# Reading an antibody interface on a ProQ/FinO domain

The binder covers a largely helical surface, rich in lysine, arginine and glutamine, on a ProQ/FinO domain-containing protein from Betaproteobacteria. The binder is an antibody Fv, made of heavy and light variable domains. All structures and binding changes described here are computed rather than measured.

Target sequence: MPNIPQHRDPVLAQLIAAYPAFRDTRPLALGIHKLIMAAHPEIDKGALRKTLQRYTAATKYLKAIAAGGARFGLDGQPAGEITAEQQKQAADSVKERFRKQAEQRREMLKAQEHQTKLNQLVDKFKQR

Starting binder: VH: QVQLQESGPGLVKPSQTLSLTCTVSAYFKDGPDDWNWIRQHPGKGLEWIGYIDMFDDTYYNPSLKSRVTISRDTSKNQFSLKLSSVTAADTAVYYCARIGGYGGSLSWGQGTTLTVSS VL: DIQMTQSPSSLSASVGDRVTITCRASQNIDDEFAWYQQKPGKVPKPLIYSATNLQSGVPSRFSGSGSGTDFTLTISSLQPEDVATYFCHQSYSDPLTFGAGTKLELK

In silico complex, binder last:
């Protein structure tokens, strides 16, 4: 569940400020990068590429794709659809991320429980 | 999830141009993926060759830039590598790989061995 | 160019051991970092993307940690099938670069 703080990504900050599709984490139209470049020729293409890669890889965005439905352009209007295949891929990715997090949490709780038992043993010896 | 498969010759003579093609599953046109070529010399580590991005811009390893061309054909779900003026030093396993894009996951092809032999 | 320095270059461990492999980037790369496993005669297999996220199908005994310049791959309890060479990789800045690898063997 990595998030990039807005201050670390000035391109993302600009897009969020300008467009509801980014503010609301709406599914983006295919080819949105071309629309952004047309509206904002001052944005560096390399920076935009990285911004979109990180943004669309985030769990929050994948959840929006997994919900299905329309994609949206910069004007906030429907611009294409999420295919069943794309929806399934996003849903599977989200499910796998949460499954791995649950497994990691169980491992952390086991390690914490072990440390607690070690601390209790240490305290027992100190009371001697 | 994304499947990649390299194809090309197994053997190339010195001074010729190597040409490899990577065929990608139906997801090639979607999202902001970087489509990479990477190679591994015998007994050595991995070397990034270059990629082509969603804008069709290409980025190459400076050590190879003068000899490398990467291109794509989205109608065939393919992207390609050309490496000119090959020598024995170009003998390696060549991989295509997707880095970036939806889900953040990484995908590698099966690899294809290229031998440059006189 | 961003240099990725892996350590150790090789190590031996017993089944059940906790194994730690580190990778240091020569400059900040945020979380644009991945770990790969390569078994002898096989293609590299992704393990961890974005520094901490397990790739699909990777056992939960693998974990990644770190951000910025210092990154760690941990195997909580080594299994025989984990014998492999492990590579780190940065995708922050061109040229993309890899660590030299860590060869993991059983005692």
């Amino acid at each position: 569940m990595p998030n990039i703080p807005q201050h670390r990504d000035p391109v993302l900050a600009q897009l969020i400020a300008a467009y509801p599709a980014f503010r609301d984490t709406r599914p983006l139209a295919l080819g949105i990068h071309k629309l952004i470049m047309a509206a904002h020729p001052e944005i560096d293409k390399g920076a935009l590429r990285k911004t979109l890669q990180r943004y669309t890889a985030a769990t929050k965005y994948l959840k929006a794709i997994a919900a299905g439905g329309a994609r949206f352009g910069l004007d906030g209007q429907p611009a294409g659809e999420i295919t069943a295949e794309q929806q399934k891929q996003a849903a599977d990715s989200v499910k796998e991320r949460f499954r791995k997090q649950a497994e990691q949490r169980r491992e952390m709780l086991k390690a914490q429980e072990h440390q607690t038992k070690l601390n209790q043993l240490v305290d027992k010896f100190k009371q001697r | 999830q994304v499947q990649l498969q390299e194809s090309g010759p197994g053997l190339v003579k010195p001074s010729q141009t190597l040409s490899l093609t990577c065929t990608v599953s139906a997801y090639f046109k979607d999202g902001p993926d970087d489509w990479n070529w990477i190679r591994q010399h015998p007994g050595k580590g991995l070397e990034w060759i270059g990629y082509i991005d969603m804008f069709d811009d290409t980025y190459y390893n400076p050590s190879l830039k003068s000899r490398v061309t990467i291109s794509r054909d989205t109608s065939k779900n393919q992207f390609s590598l050309k490496l000119s003026s090959v020598t024995a030093a170009d003998t390696a396993v060549y991989y295509c790989a997707r880095i970036g894009g939806y889900g953040g996951s990484l995908s590698w092809g099966q690899g294809t061995t290229l031998t440059v032999s006189s | 160019d961003i240099q990725m320095t892996q350590s150790p270059s090789s190590l031996s461990a017993s089944v059940g051991d906790r194994v730690t492999i580190t990778c240091r980037a020569s400059q900040n790369i945020d979380d644009e970092f991945a770990w790969y496993q390569q078994k002898p005669g096989k293609v590299p297999k992704p393990l961890i993307y974005s520094a901490t996220n397990l790739q699909s199908g990777v056992p939960s005994r693998f974990s990644g940690s770190g951000s910025g310049t210092d990154f760690t791959l941990t195997i909580s309890s080594l299994q025989p099938e984990d014998v492999a060479t492990y590579f780190c990789h940065q995708s922050y800045s061109d040229p993309l670069t890899f660590g030299a690898g860590t060869k993991l063997e059983l005692k």

Numbering runs sequentially along each chain. Binder residues are marked heavy or light, and all others belong to the target. Each design is made from the best design so far and compared with it.

## Heavy CDR3 and CDR1, with light CDR2

Heavy Gly104 only grazes the target's Ala57. What does mutating heavy Gly104 to Val do?

Prediction: Predicted binding is improved, and the mutation is carried forward. The valine packs against Ala57, while heavy Tyr102 gains contact with Arg54. A small hydrophobic side chain probably fills space that glycine leaves empty.

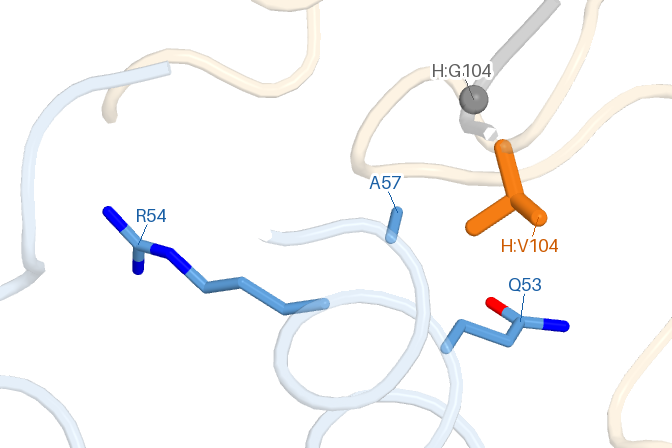
Heavy Gly104 to Val, with the old residue gray, the new one orange, and target Gln53, Arg54 and Ala57 blue. These views use one predicted model apiece and draw its polar contacts as dashes; the text follows the consensus of the predictions, so the two can differ.

Heavy Asp30 rests against Leu30, and light Leu54 against Lys100. What follows from combining heavy Asp30 to Lys with light Leu54 to Ala?

Prediction: The pair reduces predicted binding. The new lysine finds no lasting partner and the alanine hardly reaches Lys100, although heavy Tyr102 picks up Ile4. Either the charge reversal or the lost packing could be responsible.

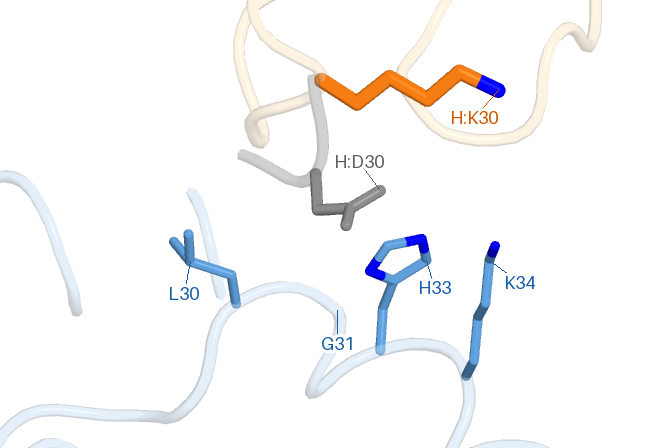
Heavy Asp30 to Lys, with target Leu30, Gly31, His33 and Lys34.

Heavy Pro32 lies against Leu52 and Gln53, and its backbone hydrogen-bonds to Gln53. How does heavy Pro32 to Ser fare?

Prediction: Predicted binding is reduced. Serine keeps both Gln53 contacts and hydrogen-bonds to Thr56, and heavy Tyr102 reaches Ile4. These gains apparently cannot replace the lost hydrophobic contact with Leu52.

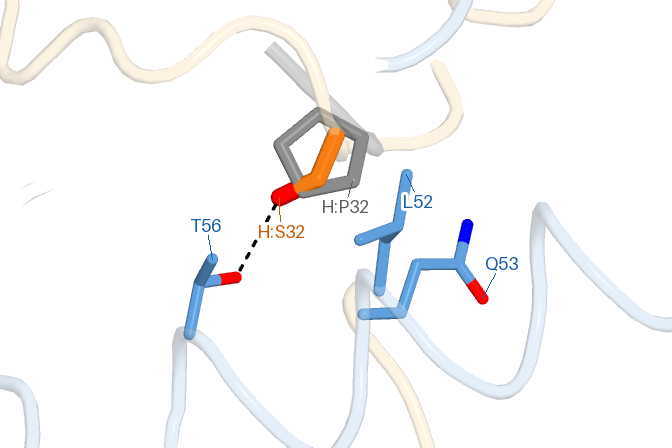
Heavy Pro32 to Ser, with target Leu52, Gln53 and Thr56.

Starting from the same proline on Leu52 and Gln53, what about heavy Pro32 to Met?

Prediction: This improves predicted binding and becomes the best design so far. Methionine retains the Leu52 packing and the backbone bond to Gln53, while heavy Phe28 gains contact with Gln86. Taken with the serine result, this suggests that Leu52 favors a nonpolar partner, and that flexible methionine fits better than proline.

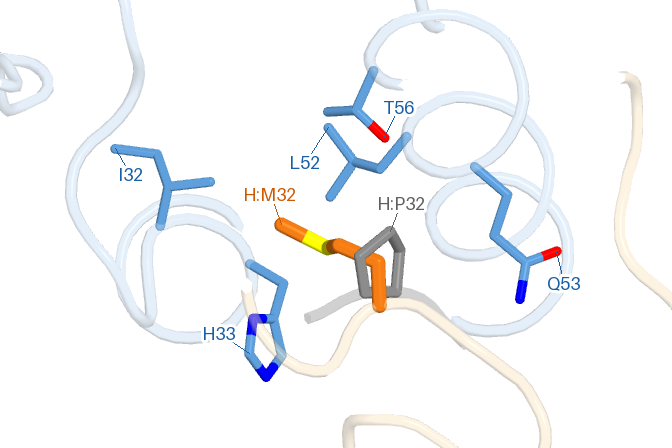
Heavy Pro32 to Met, with target His33, Leu52, Gln53 and Thr56.

## Heavy CDR2 and light CDR1

Heavy Met54 contacts His33 and Arg49, with a backbone hydrogen bond to His33. What is the effect of heavy Met54 to Pro?

Prediction: Predicted binding is greatly reduced. Proline keeps the hydrogen bond and the Arg49 contact but stops packing against His33. Heavy Met32 now touches His33 and heavy Phe55 touches Arg49, while light Glu32 loses its packing against Lys50. The short, rigid ring may both underfill the site and strain the loop.

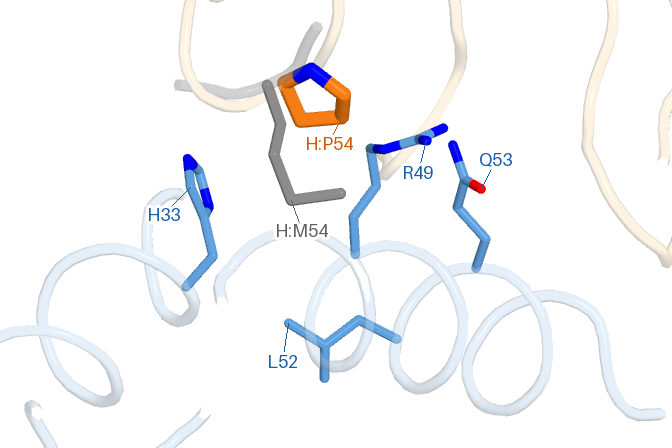
Heavy Met54 to Pro, with target His33, Arg49, Leu52 and Gln53.

Light Glu32 lies along Lys50 and forms a salt bridge with it. What happens with light Glu32 to Asp?

Prediction: The shorter acid reduces predicted binding. It bridges to both Lys50 and Arg54 but no longer packs against Lys50. Elsewhere, heavy Met32 meets Thr56, light Ser56 meets Glu96, and light Ser60 loses a hydrogen bond to Glu103. Glutamate's reach may matter more than an added charge pair.

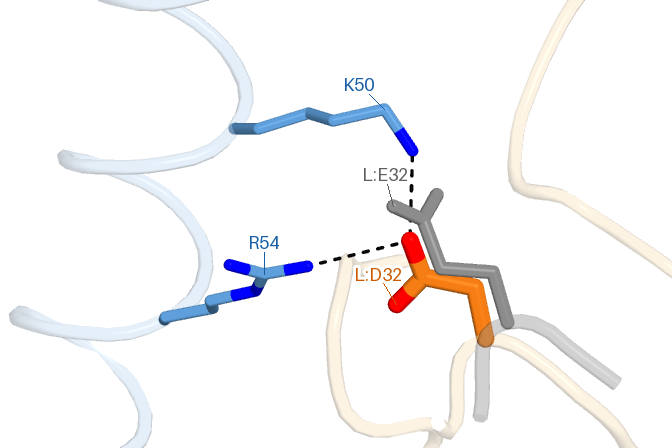
Light Glu32 to Asp, with target Lys50 and Arg54.

The ring of heavy Phe55 sits against His33, Met37 and Lys45. How does the interface respond to heavy Phe55 to Gln?

Prediction: Predicted binding is sharply reduced, and the binder shifts on the target. Glutamine touches Gly31 instead, heavy Asp53 and heavy Asp57 pair with Lys34, and heavy CDR1 loses contacts with Gln53, Arg71 and Gln86. The aromatic ring appears to hold the binder in position.

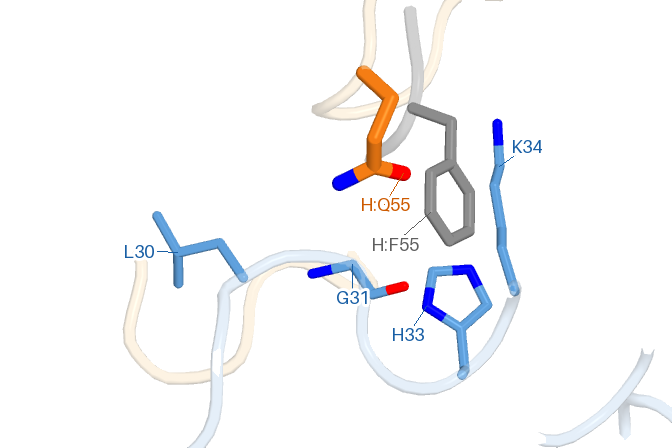
Heavy Phe55 to Gln near target Gly31, His33 and Lys34, with the old binder overlaid on the new pose.

## Heavy CDR1 and its neighbors

Heavy Lys29 donates a hydrogen bond to Thr56. What does heavy Lys29 to Glu bring?

Prediction: Reversing the charge reduces predicted binding. Glutamate only brushes Leu30 and Gln86, so the missing bond to Thr56 is a plausible cause.

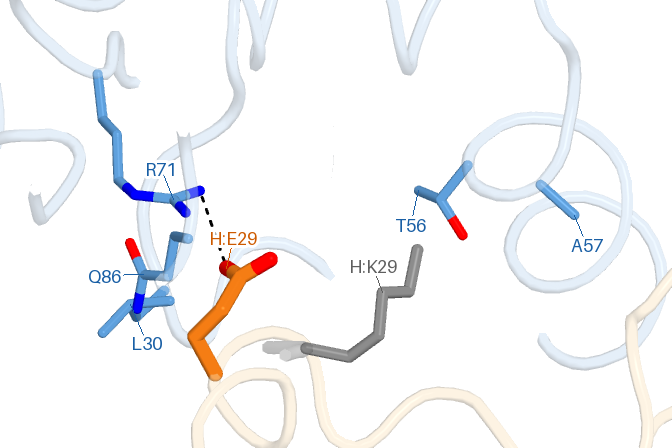
Heavy Lys29 to Glu, with target Leu30, Thr56, Arg71 and Gln86.

Heavy Tyr27 skims Gln89, while heavy Tyr51 both packs against Arg49 and hydrogen-bonds to it. What comes of heavy Tyr27 to Glu together with heavy Tyr51 to Trp?

Prediction: Together they greatly reduce predicted binding. Glutamate has no stable contact, and tryptophan touches Arg49 without the hydrogen bond. Heavy Phe28 also leaves Gln86, and heavy Asp30 loses a salt bridge to Arg71. These losses probably contribute, but neither mutation can be singled out.

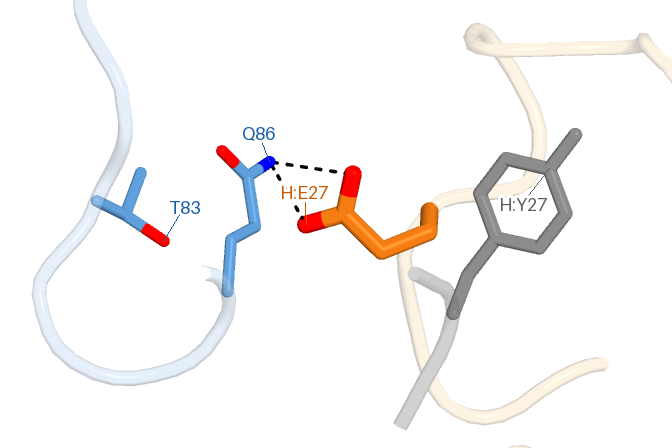
Heavy Tyr27 to Glu near target Thr83 and Gln86, with the old binder overlaid on the new pose.

Heavy Asp33 makes only glancing contact with Gln53. What is the result of heavy Asp33 to Asn?

Prediction: Predicted binding is greatly reduced. Asparagine grazes Gln53 in the same way, so local contacts do not explain the drop. Further away, heavy Phe28 loses its packing with Gln86, light Glu32 its packing with Lys50, and light Ser60 its bond to Glu103. The acid may support the loop's shape or complement the positive surface.

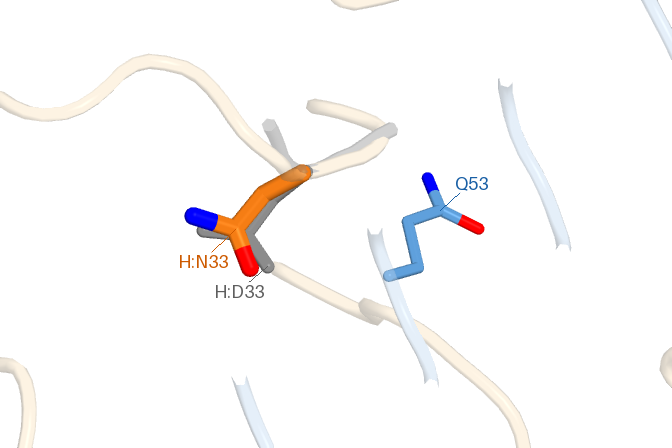
Heavy Asp33 to Asn, with target Gln53.

## Light CDR2 and CDR3

Light Ser56 is just within reach of Glu96 and Lys100, and the backbone of light Tyr92 hydrogen-bonds to Lys50. How do light Ser56 to Thr and light Tyr92 to Arg fare together?

Prediction: This design has reduced predicted binding. Threonine packs against Glu96, arginine keeps the backbone bond, and light Ser91 also bonds to Lys50. Light Ser60 trades its Glu103 hydrogen bond for contact with Glu107. Positive charge near Lys50 may be unfavorable, though its effect is not isolated.

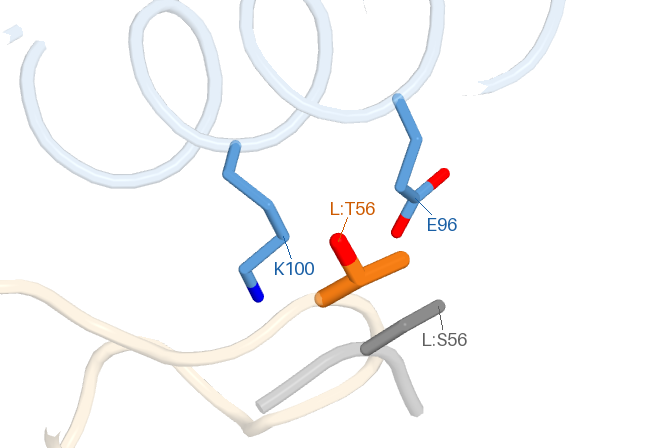
Light Ser56 to Thr, with target Glu96 and Lys100.

With those same starting contacts, what about light Ser56 to Arg plus light Tyr92 to Leu?

Prediction: Again, predicted binding is reduced. Arginine lies against Glu96, while leucine scarcely meets Lys50, which bonds to the backbone of light Ser91 instead. Both paired designs replace the same serine and tyrosine, so either residue could be the one that matters.

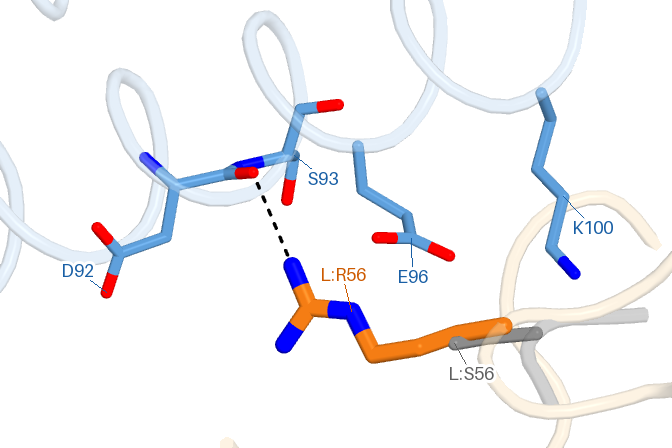
Light Ser56 to Arg, with target Asp92, Ser93, Glu96 and Lys100.

## Aromatic positions across the loops

Heavy Phe55 still covers His33, Met37 and Lys45. What does heavy Phe55 to Val do?

Prediction: Predicted binding is strongly reduced. The binder cannot be placed reliably, so its new contacts are unknown. Since both valine and glutamine fare poorly, the site probably favors a side chain that is broad as well as nonpolar.

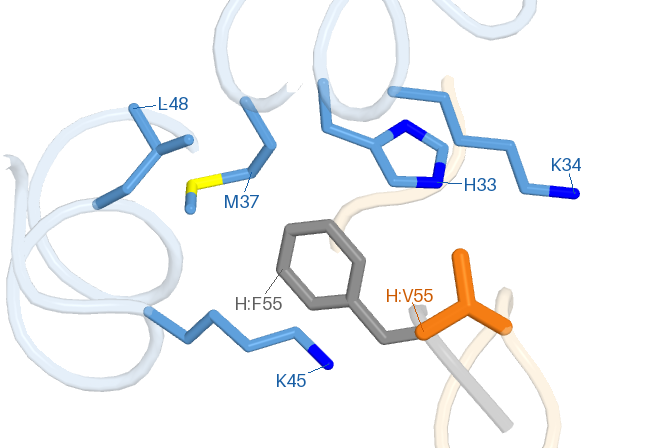
Heavy Phe55 to Val, overlaid on the earlier design's pose, with target His33, Met37 and Lys45.

Heavy Tyr27 grazes Gln89, and light Glu32 holds Lys50 through packing and a salt bridge. What follows from heavy Tyr27 to Phe with light Glu32 to Trp?

Prediction: The combination reduces predicted binding. Phenylalanine makes no consistent contact. Tryptophan spreads over Lys50, Gln53 and Arg54, and light Asp30 pairs with Arg54. Losing the Lys50 salt bridge may outweigh these gains, although the heavy mutation could contribute.

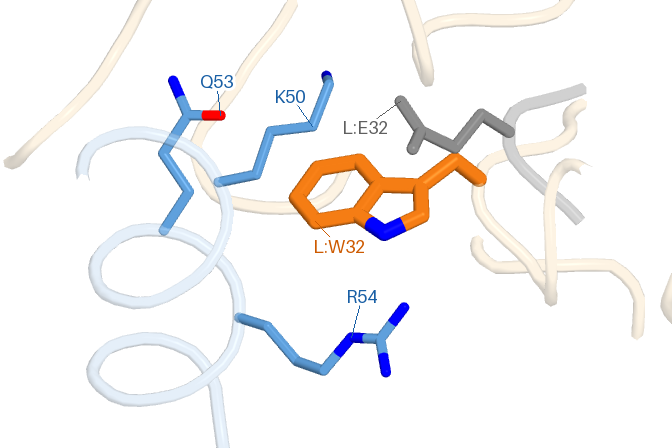
Light Glu32 to Trp, with target Lys50, Gln53 and Arg54.

Heavy Phe28 leans on Gln86 and Gln89, while heavy Met54 engages His33 and Arg49. What is the effect of heavy Phe28 to Ser with heavy Met54 to Asp?

Prediction: Predicted binding is greatly reduced, and no trustworthy arrangement of the complex emerges. Swapping bulky nonpolar side chains for small polar ones probably removes useful packing, but their shares cannot be separated.

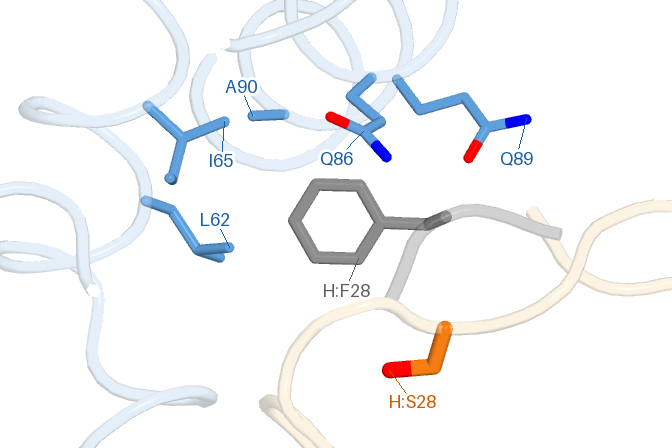
Heavy Phe28 to Ser, overlaid on the earlier design's pose, with target Leu62, Ile65, Gln86 and Gln89.

Heavy Tyr59 has no regular target partner, and heavy Tyr102 rests on Arg54. What happens with heavy Tyr59 to His and heavy Tyr102 to Gly?

Prediction: Predicted binding is improved, and both mutations are kept. Histidine only brushes Arg49, and glycine hardly touches Gln53 and Arg54. Heavy Phe55 gains packing against Lys34 and Arg49, while light Ser60 loses its bond to Glu103. The mutated residues' own contacts do not explain the gain, but the pair may let heavy CDR2 settle more closely.

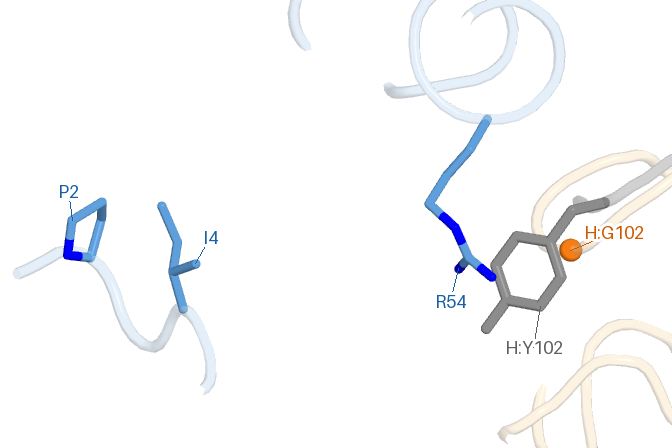
Heavy Tyr102 to Gly, with target Pro2, Ile4 and Arg54.

## The whole interface

The best design overall carries four heavy mutations: Pro32 to Met, Tyr59 to His, Tyr102 to Gly and Gly104 to Val. Its predicted binding is greatly improved over the start, and its interface is modelled with confidence.

Final binder: VH: QVQLQESGPGLVKPSQTLSLTCTVSAYFKDGMDDWNWIRQHPGKGLEWIGYIDMFDDTHYNPSLKSRVTISRDTSKNQFSLKLSSVTAADTAVYYCARIGGGGVSLSWGQGTTLTVSS VL: DIQMTQSPSSLSASVGDRVTITCRASQNIDDEFAWYQQKPGKVPKPLIYSATNLQSGVPSRFSGSGSGTDFTLTISSLQPEDVATYFCHQSYSDPLTFGAGTKLELK

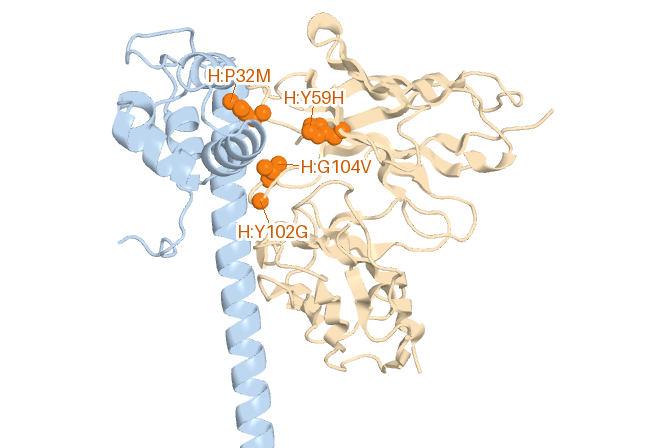
The final complex, with the target pale blue, the binder pale orange, and side chains that differ from the start as orange spheres.

The predictions favor nonpolar packing from the heavy chain: an aromatic ring at heavy 55 over His33, Met37 and Lys45, methionine at heavy 54 against His33 and Arg49, and methionine at heavy 32 against Leu52. Valine is preferred to glycine at heavy 104, where it ends up against Gln53.

Around this packing, acidic side chains meet the target's positive charges. Heavy Asp34 and heavy Asp53 pair with Arg49, heavy Asp57 with Lys45, and light Asp31 with Arg54, although none of these is tested by mutation. Heavy Asp30 pairs with Arg71. Glutamate is favored at light 32 for Lys50, and aspartate at heavy 33 despite its faint contact.

The predictions argue against replacing the ring at heavy 55 with a small or polar side chain, putting proline at heavy 54 or serine at heavy 32, neutralizing heavy 33, and reversing the charge at heavy 29. On this surface, they favor preserving hydrophobic packing and well-placed charges over simply adding contacts.